Interviewer: The target is a GatB/YqeY domain-containing protein from bacteria: MSLLERVQKDMVSAMKAKEELRLNAIRMIKAALLKHKADTMQEADEAAEMKILSSLIKQRRESADMFRKGGREDQALKEEAELKLIEGYMPAAAGEEEIERAIEAAMAETGITSLKQMGVVMKAAQAKLAGKRVDGKAMSEKVRSKLS

The starting minibinder is: SRRDRRALRRLLKRLRRMERKLRRSGKPDKAALQEIKALQLFVKRMIARGNFADLPDVRKLVKELARAIQ

Structure prediction before any mutation:
């Protein structure tokens, strides 16, 4: 089920329950997905969906920080509540142990022990973590450590 | 088709009316305005490229948005 389909279903539920903040979060996601579709004339794939959600989350965080600096605590809390709702659409983050196992499995599968071929190990490990959110910097640091 | 293109032009007109009504209310719903403008852009792109495959989905989105902002 695409992100657009998910938020459309959730919109029905949120309207029935009269959840204004949830409806606002859903509209922000819908607008961003429609803009992507207009720009590319294609549905967002999983990578694009995650990028869109990450951007929206960043924007809400920055707005909350600005409201707090301006003494507008109520507005900051509203931005943070919307942020949390948007986060609920992100795929689950891969745990440290899960990342470690994926890297070890990738190294075993590829037979690679050299930093010269780190990219092949990274690609294989990422494939084993498909459907999970992975911190790329943390993962690349772990791969380097294991190959050095 | 010519029929689909005409339907998209009608949807674009409706979206423009919805935008004007929302702006006149004096209480702009920022998220709703963003969605309206994104739909306008998408409909314009569908018309320009002659790609009408998403017409049923766009109809549904406009209908749901219209209901939500009443």
């Amino acid at each position: 089920m695409s992100l657009l389909e998910r938020v459309q279903k959730d919109m029905v539920s949120a309207m029935k329950a009269k959840e204004e903040l949830r409806l606002n979060a859903i509209r922000m996601i819908k607008a961003a997905l429609l803009k992507h579709k207009a720009d590319t004339m294609q549905e967002a794939d999983e990578a694009a969906e995650m990028k869109i959600l990450s951007s929206l989350i960043k924007q809400r965080r920055e707005s909350a920080d600005m409201f707090r600096k301006g003494g507008r605590e109520d507005q900051a809390l509203k931005e943070e509540a919307e942020l949390k709702l948007i986060e609920g659409y992100m795929p689950a983050a891969a745990g440290e142990e899960e990342i470690e196992r994926a890297i070890e499995a990738a190294m075993a599968e590829t037979g690679i022990t050299s930093l010269k071929q780190m990219g092949v190990v990274m690609k294989a490990a990422q494939a084993k973590l498909a459907g999970k959110r992975v911190d790329g910097k943390a993962m690349s640091e772990k791969v380097r450590s294991k190959l050095s | 088709s010519r029929r689909d293109r005409r339907a998209l032009r009608r949807l674009l007109k409706r979206l423009r009316r919805m935008e004007r009504k929302l702006r006149r209310s004096g209480k702009p719903d920022k998220a709703a305005l963003q969605e309206i403008k994104a739909l306008q852009l998408f409909v314009k792109r569908m018309i320009a490229r002659g790609n009408f495959a998403d017409l049923p989905d766009v109809r549904k989105l406009v209908k749901e948005l219209a209901r939500a902002i009443q």

Designer: Every structure and binding effect here comes from computational prediction, not laboratory measurement.

Interviewer: True or false: R45K would boost the binder's predicted affinity.

Designer: False; it goes down. R45, in the binder's second helix, lies against target A38, hydrogen-bonds to its backbone and forms a salt bridge with target D39. Lysine keeps the charge but yields no reliable pose, suggesting that arginine's reach and hydrogen bonding matter.

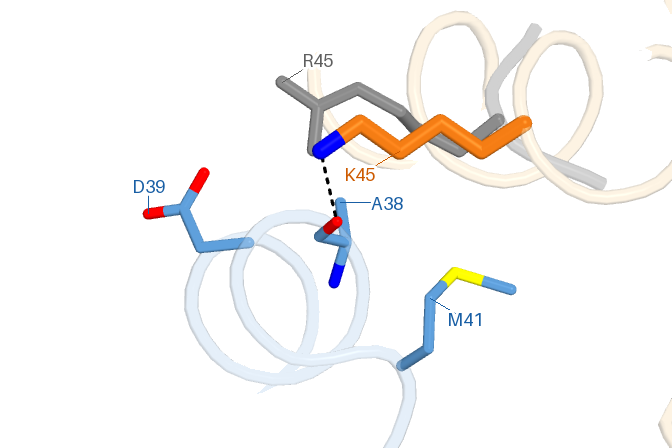
R45K near target A38, D39 and M41, with the old side chain gray, the new one orange and target residues blue. Only one of the repeated predictions is pictured each time, with dashes for its possible hydrogen bonds; the discussion ignores those that don't recur across predictions.

Interviewer: True or false: K30R strengthens predicted binding.

Designer: True, it improves, and this candidate becomes the incumbent. The contacts don't explain why: neither side chain at this second-helix position touches the target steadily, and binder R45 loses its bridge to target D39.

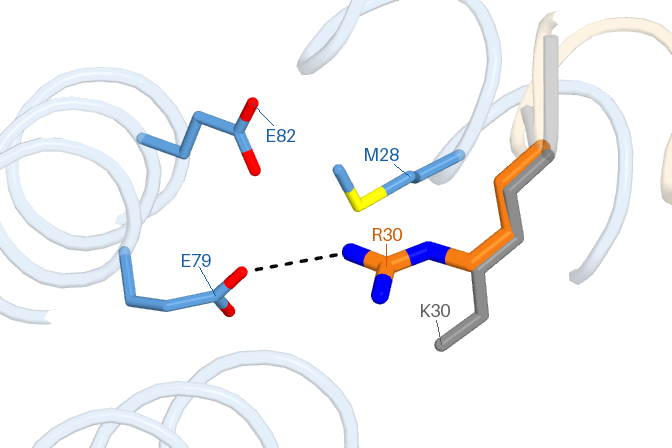
K30R with target M28, E79 and E82.

Interviewer: Categorise R49F: affinity-enhancing, affinity-reducing or affinity-neutral.

Designer: Affinity-reducing, by prediction. Both side chains rest against target M41 from the second helix. Binder D29 even gains a salt bridge to target R27, so the contacts leave the decline unexplained.

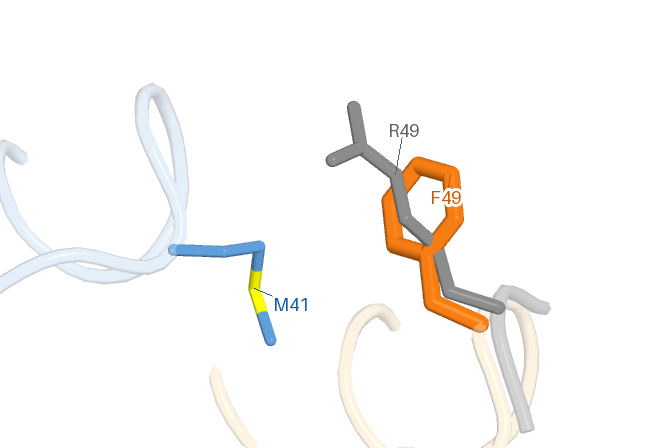
R49F beside target M41.

Interviewer: Does the R30Y variant show enhanced affinity over the incumbent?

Designer: No, predicted affinity is greatly diminished. R30 has no stable contact to lose, yet tyrosine leaves the binder's placement uncertain. A flexible, positive side chain may suit this spot better than a ring.

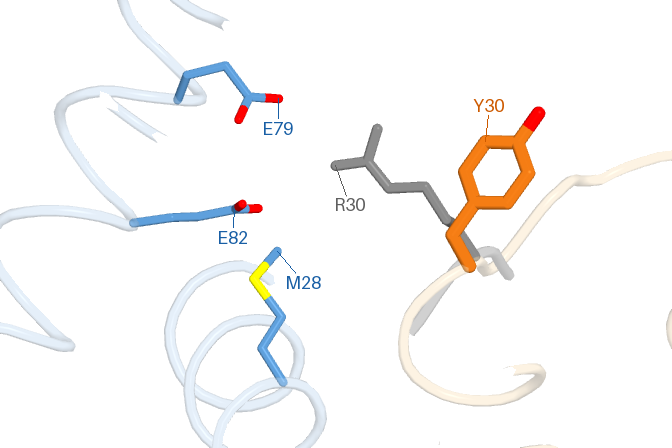
R30Y with target M28, E79 and E82.

Interviewer: How does M46I change affinity?

Designer: It probably lowers it, according to the model. Either residue only grazes target M41 from the second helix. Elsewhere, target R27 gains bonds to binder D29 and A68 but loses its salt bridge with binder E35, possibly a poor exchange.

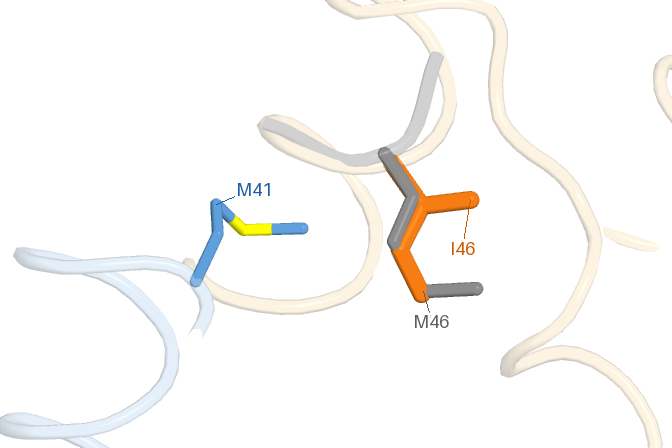
M46I beside target M41.

Interviewer: True or false: Q34F with L39Y would boost affinity.

Designer: False; predicted affinity falls sharply. In the second helix, Q34 brushes target M28 and A31, while L39 sits against target L34. With both rings, no dependable pose emerges. Crowding is plausible, but I can't single out either change.

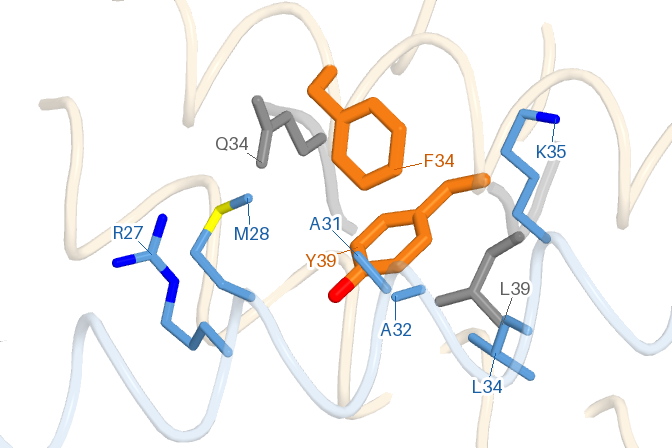
Q34F and L39Y with target R27, M28, A31, L34 and K35.

Interviewer: True or false: L39V strengthens binding.

Designer: False; modelled binding gets weaker. Valine hardly reaches target L34, so leucine's extra length seems necessary for this hydrophobic contact.

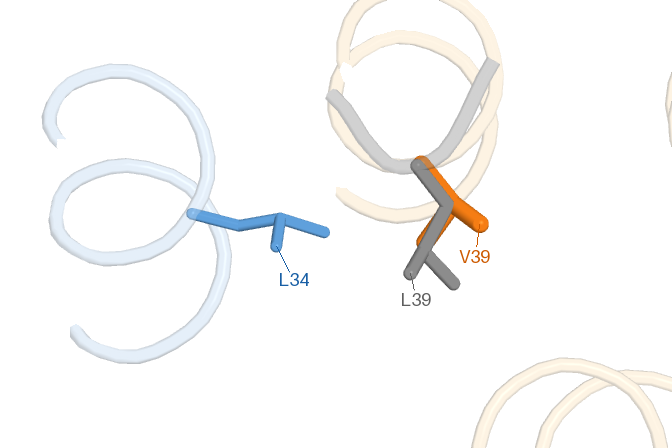
L39V beside target L34.

Interviewer: Categorise A31R.

Designer: Strongly affinity-reducing, in the prediction. Binder A31, on the second helix, fits against target R27, and arginine leaves no convincing pose. It probably brings too much bulk, along with positive charge beside a positive residue.

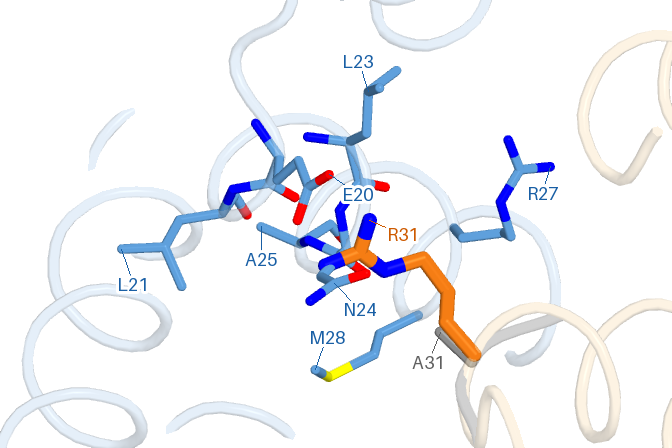
A31R laid onto the earlier design's pose, with target N24, R27 and M28.

Interviewer: Does Q34W improve on the incumbent's affinity?

Designer: No, computed affinity is much diminished. Glutamine's light touch on target M28 and A31 gives way to an unresolved pose. Both candidates with an aromatic residue here fare badly, which suggests limited room.

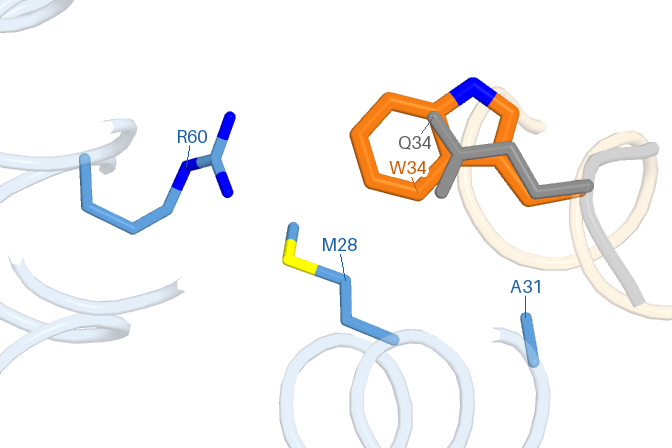
Q34W with target M28, A31 and R60.

Interviewer: How does D54E change affinity?

Designer: It is predicted to lower it substantially. Both acids, in the third helix, pair with target K37 and sit near the like charge of target E43. However, binder E35 loses its bridge to target R27, so the extra methylene may shift the wider interface.

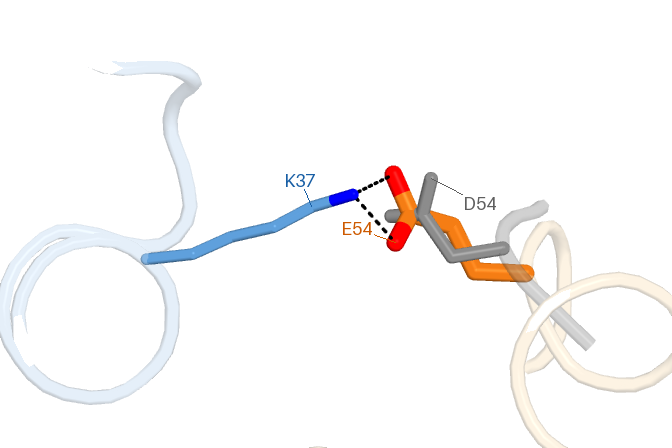
D54E beside target K37.

Interviewer: True or false: A32L would boost affinity.

Designer: True, predicted affinity rises greatly, making this the incumbent. Alanine in the second helix only skims target R27, whereas leucine packs against it, probably using arginine's hydrocarbon stem as a hydrophobic surface. Binder E64 also gains a salt bridge to that arginine, while binder A31 moves from it to target N24.

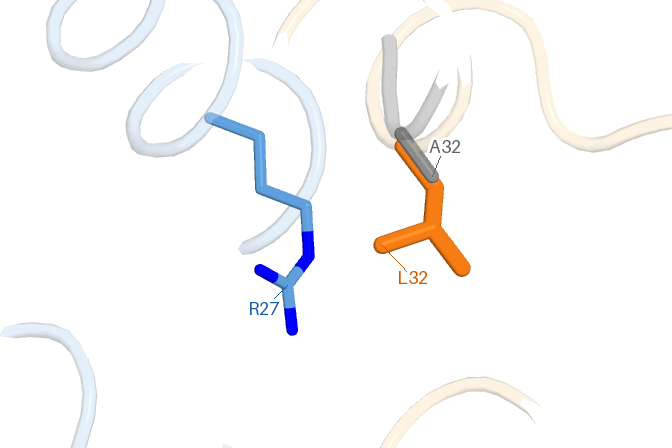
A32L beside target R27.

Interviewer: True or false: A38R strengthens binding.

Designer: False; modelled binding gets far weaker. Binder A38, in the second helix, nestles against target A31 and L34. With arginine, the model can't settle on a pose, presumably because the helices meet too closely here.

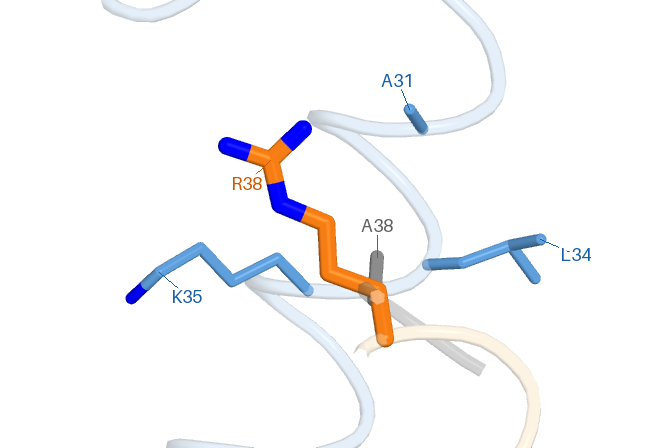
A38R with target A31, L34 and K35.

Interviewer: Categorise L65V.

Designer: Affinity-neutral, as predicted, so the incumbent stays. This third-helix leucine has only marginal contact with target R27 and valine has no steady contact, so little seems at stake.

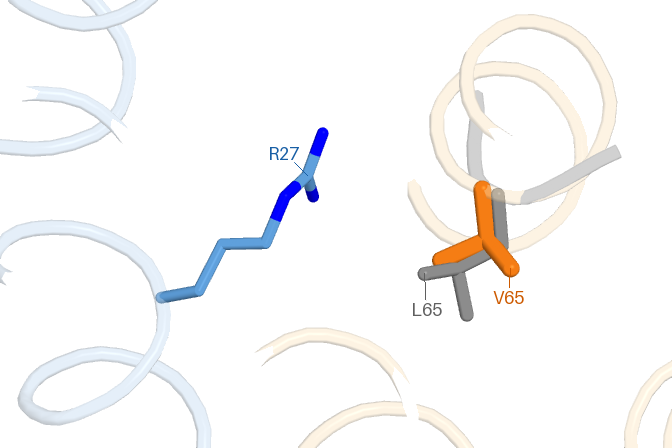
L65V near target R27.

Interviewer: Does the variant with F42L and L61D show enhanced affinity?

Designer: Yes, predicted affinity is enhanced, and both changes carry forward. In the second helix, L42 keeps phenylalanine's packing on target K37 and A38 but gives up target M41. In the third, L61 only glances off target Q8, K30 and L34, whereas D61 forms a salt bridge with target K30, as binder E64 loses its own. Binder R30 and A31 also gain contact with target M28. Neither change can take the credit alone.

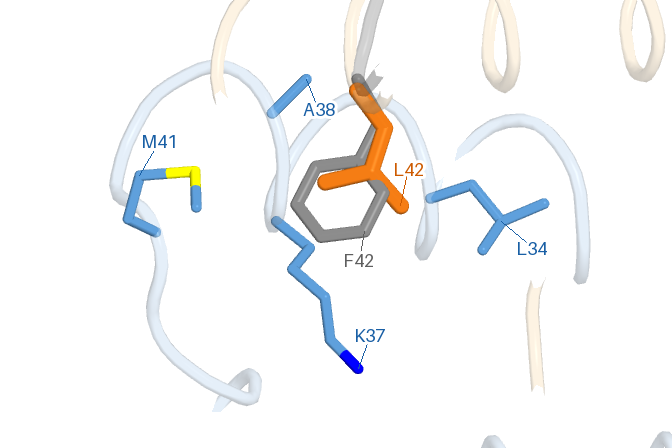
F42L with target L34, K37, A38 and M41.

Interviewer: How does E64L change affinity?

Designer: It is expected to lower it greatly. E64, in the third helix, lies against target M15 and bridges to target R27. Leucine can't pair with that charge and scarcely meets target M11 and M15. Binder R30 and Q34 also lose their packing on target M28, so the acid may steady the whole arrangement.

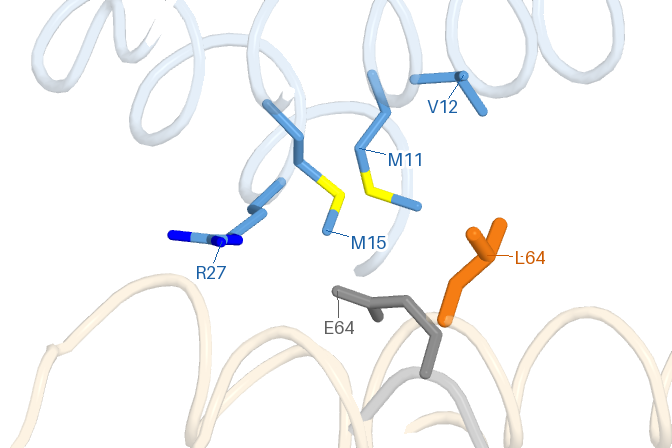
E64L with target M11, V12, M15 and R27.

Interviewer: True or false: R30L with E64I would boost affinity.

Designer: False; predicted affinity goes down. In the incumbent, binder R30 rests on target M28 and bridges to target E79 and E82, despite nearby target R60. Leucine keeps none of these contacts. I64 still packs on target M15 but loses the bridge to target R27. Either loss of charge could contribute.

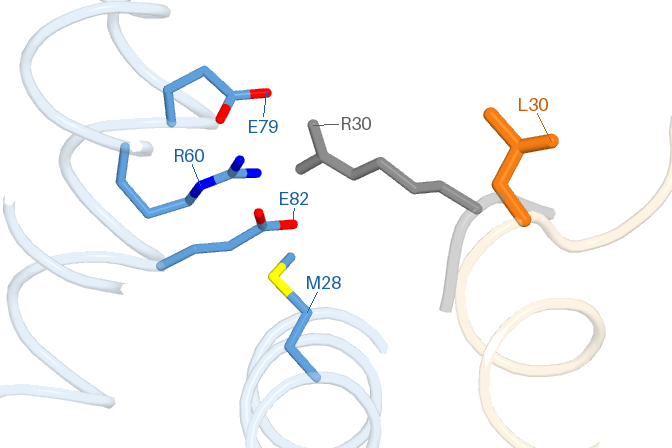
R30L with target M28, R60, E79 and E82.

Interviewer: True or false: E35R strengthens binding.

Designer: False; computed binding gets weaker. E35, in the second helix, packs against and forms salt bridges with target R27 and K30. With arginine, the binder adopts a different pose in which that residue meets target G70. Repulsion from the two positive residues is a likely cause.

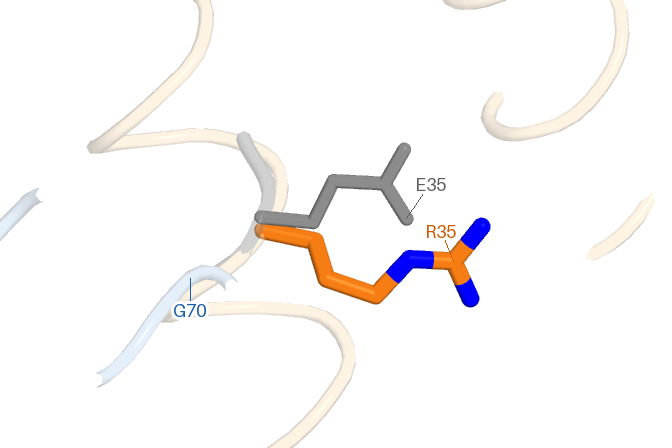
E35R with target G70, with the old binder laid onto the new pose.

Interviewer: Which design is best overall?

Designer: The one carrying K30R, A32L, F42L and L61D, predicted to bind far better than the start, with a confidently modelled interface: SRRDRRALRRLLKRLRRMERKLRRSGKPDRALLQEIKALQLLVKRMIARGNFADLPDVRKDVKELARAIQ

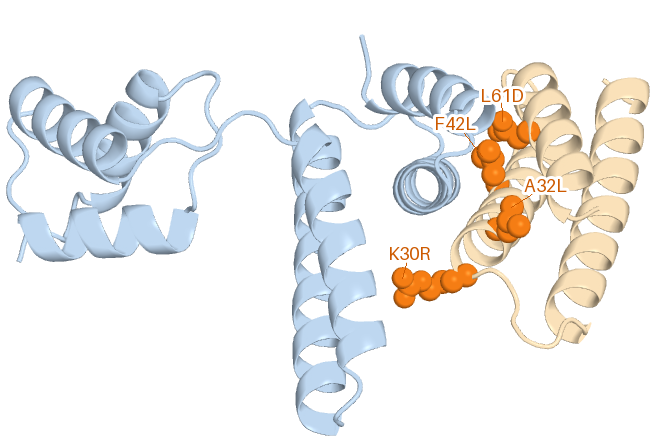
The final complex, with the target pale blue, the binder pale orange and side chains that differ from the start as orange spheres.

Interviewer: What does this target want from a binder?

Designer: The predictions favor acids facing its positive residues: binder E35 and E64 at target R27, binder E35 and D61 at target K30, and the short binder D54 at target K37. They favor arginine at binder 30, toward target E79 and E82, and at binder 45, toward the backbone of target A38 and D39.

For packing, they favor leucine at binder 32 against target R27 and at binder 39 against target L34, with small alanines at binder 31 and 38. Leucine at binder 42 covers target K37 and A38, though its support comes only alongside D61.

They disfavor arginine at binder 31, 35 and 38, aromatics at 30, 34 and 49, and hydrophobic replacements for E64. Even conservative changes such as R45K, M46I, L39V and D54E cost predicted affinity, so side-chain length and shape appear to matter as well as charge.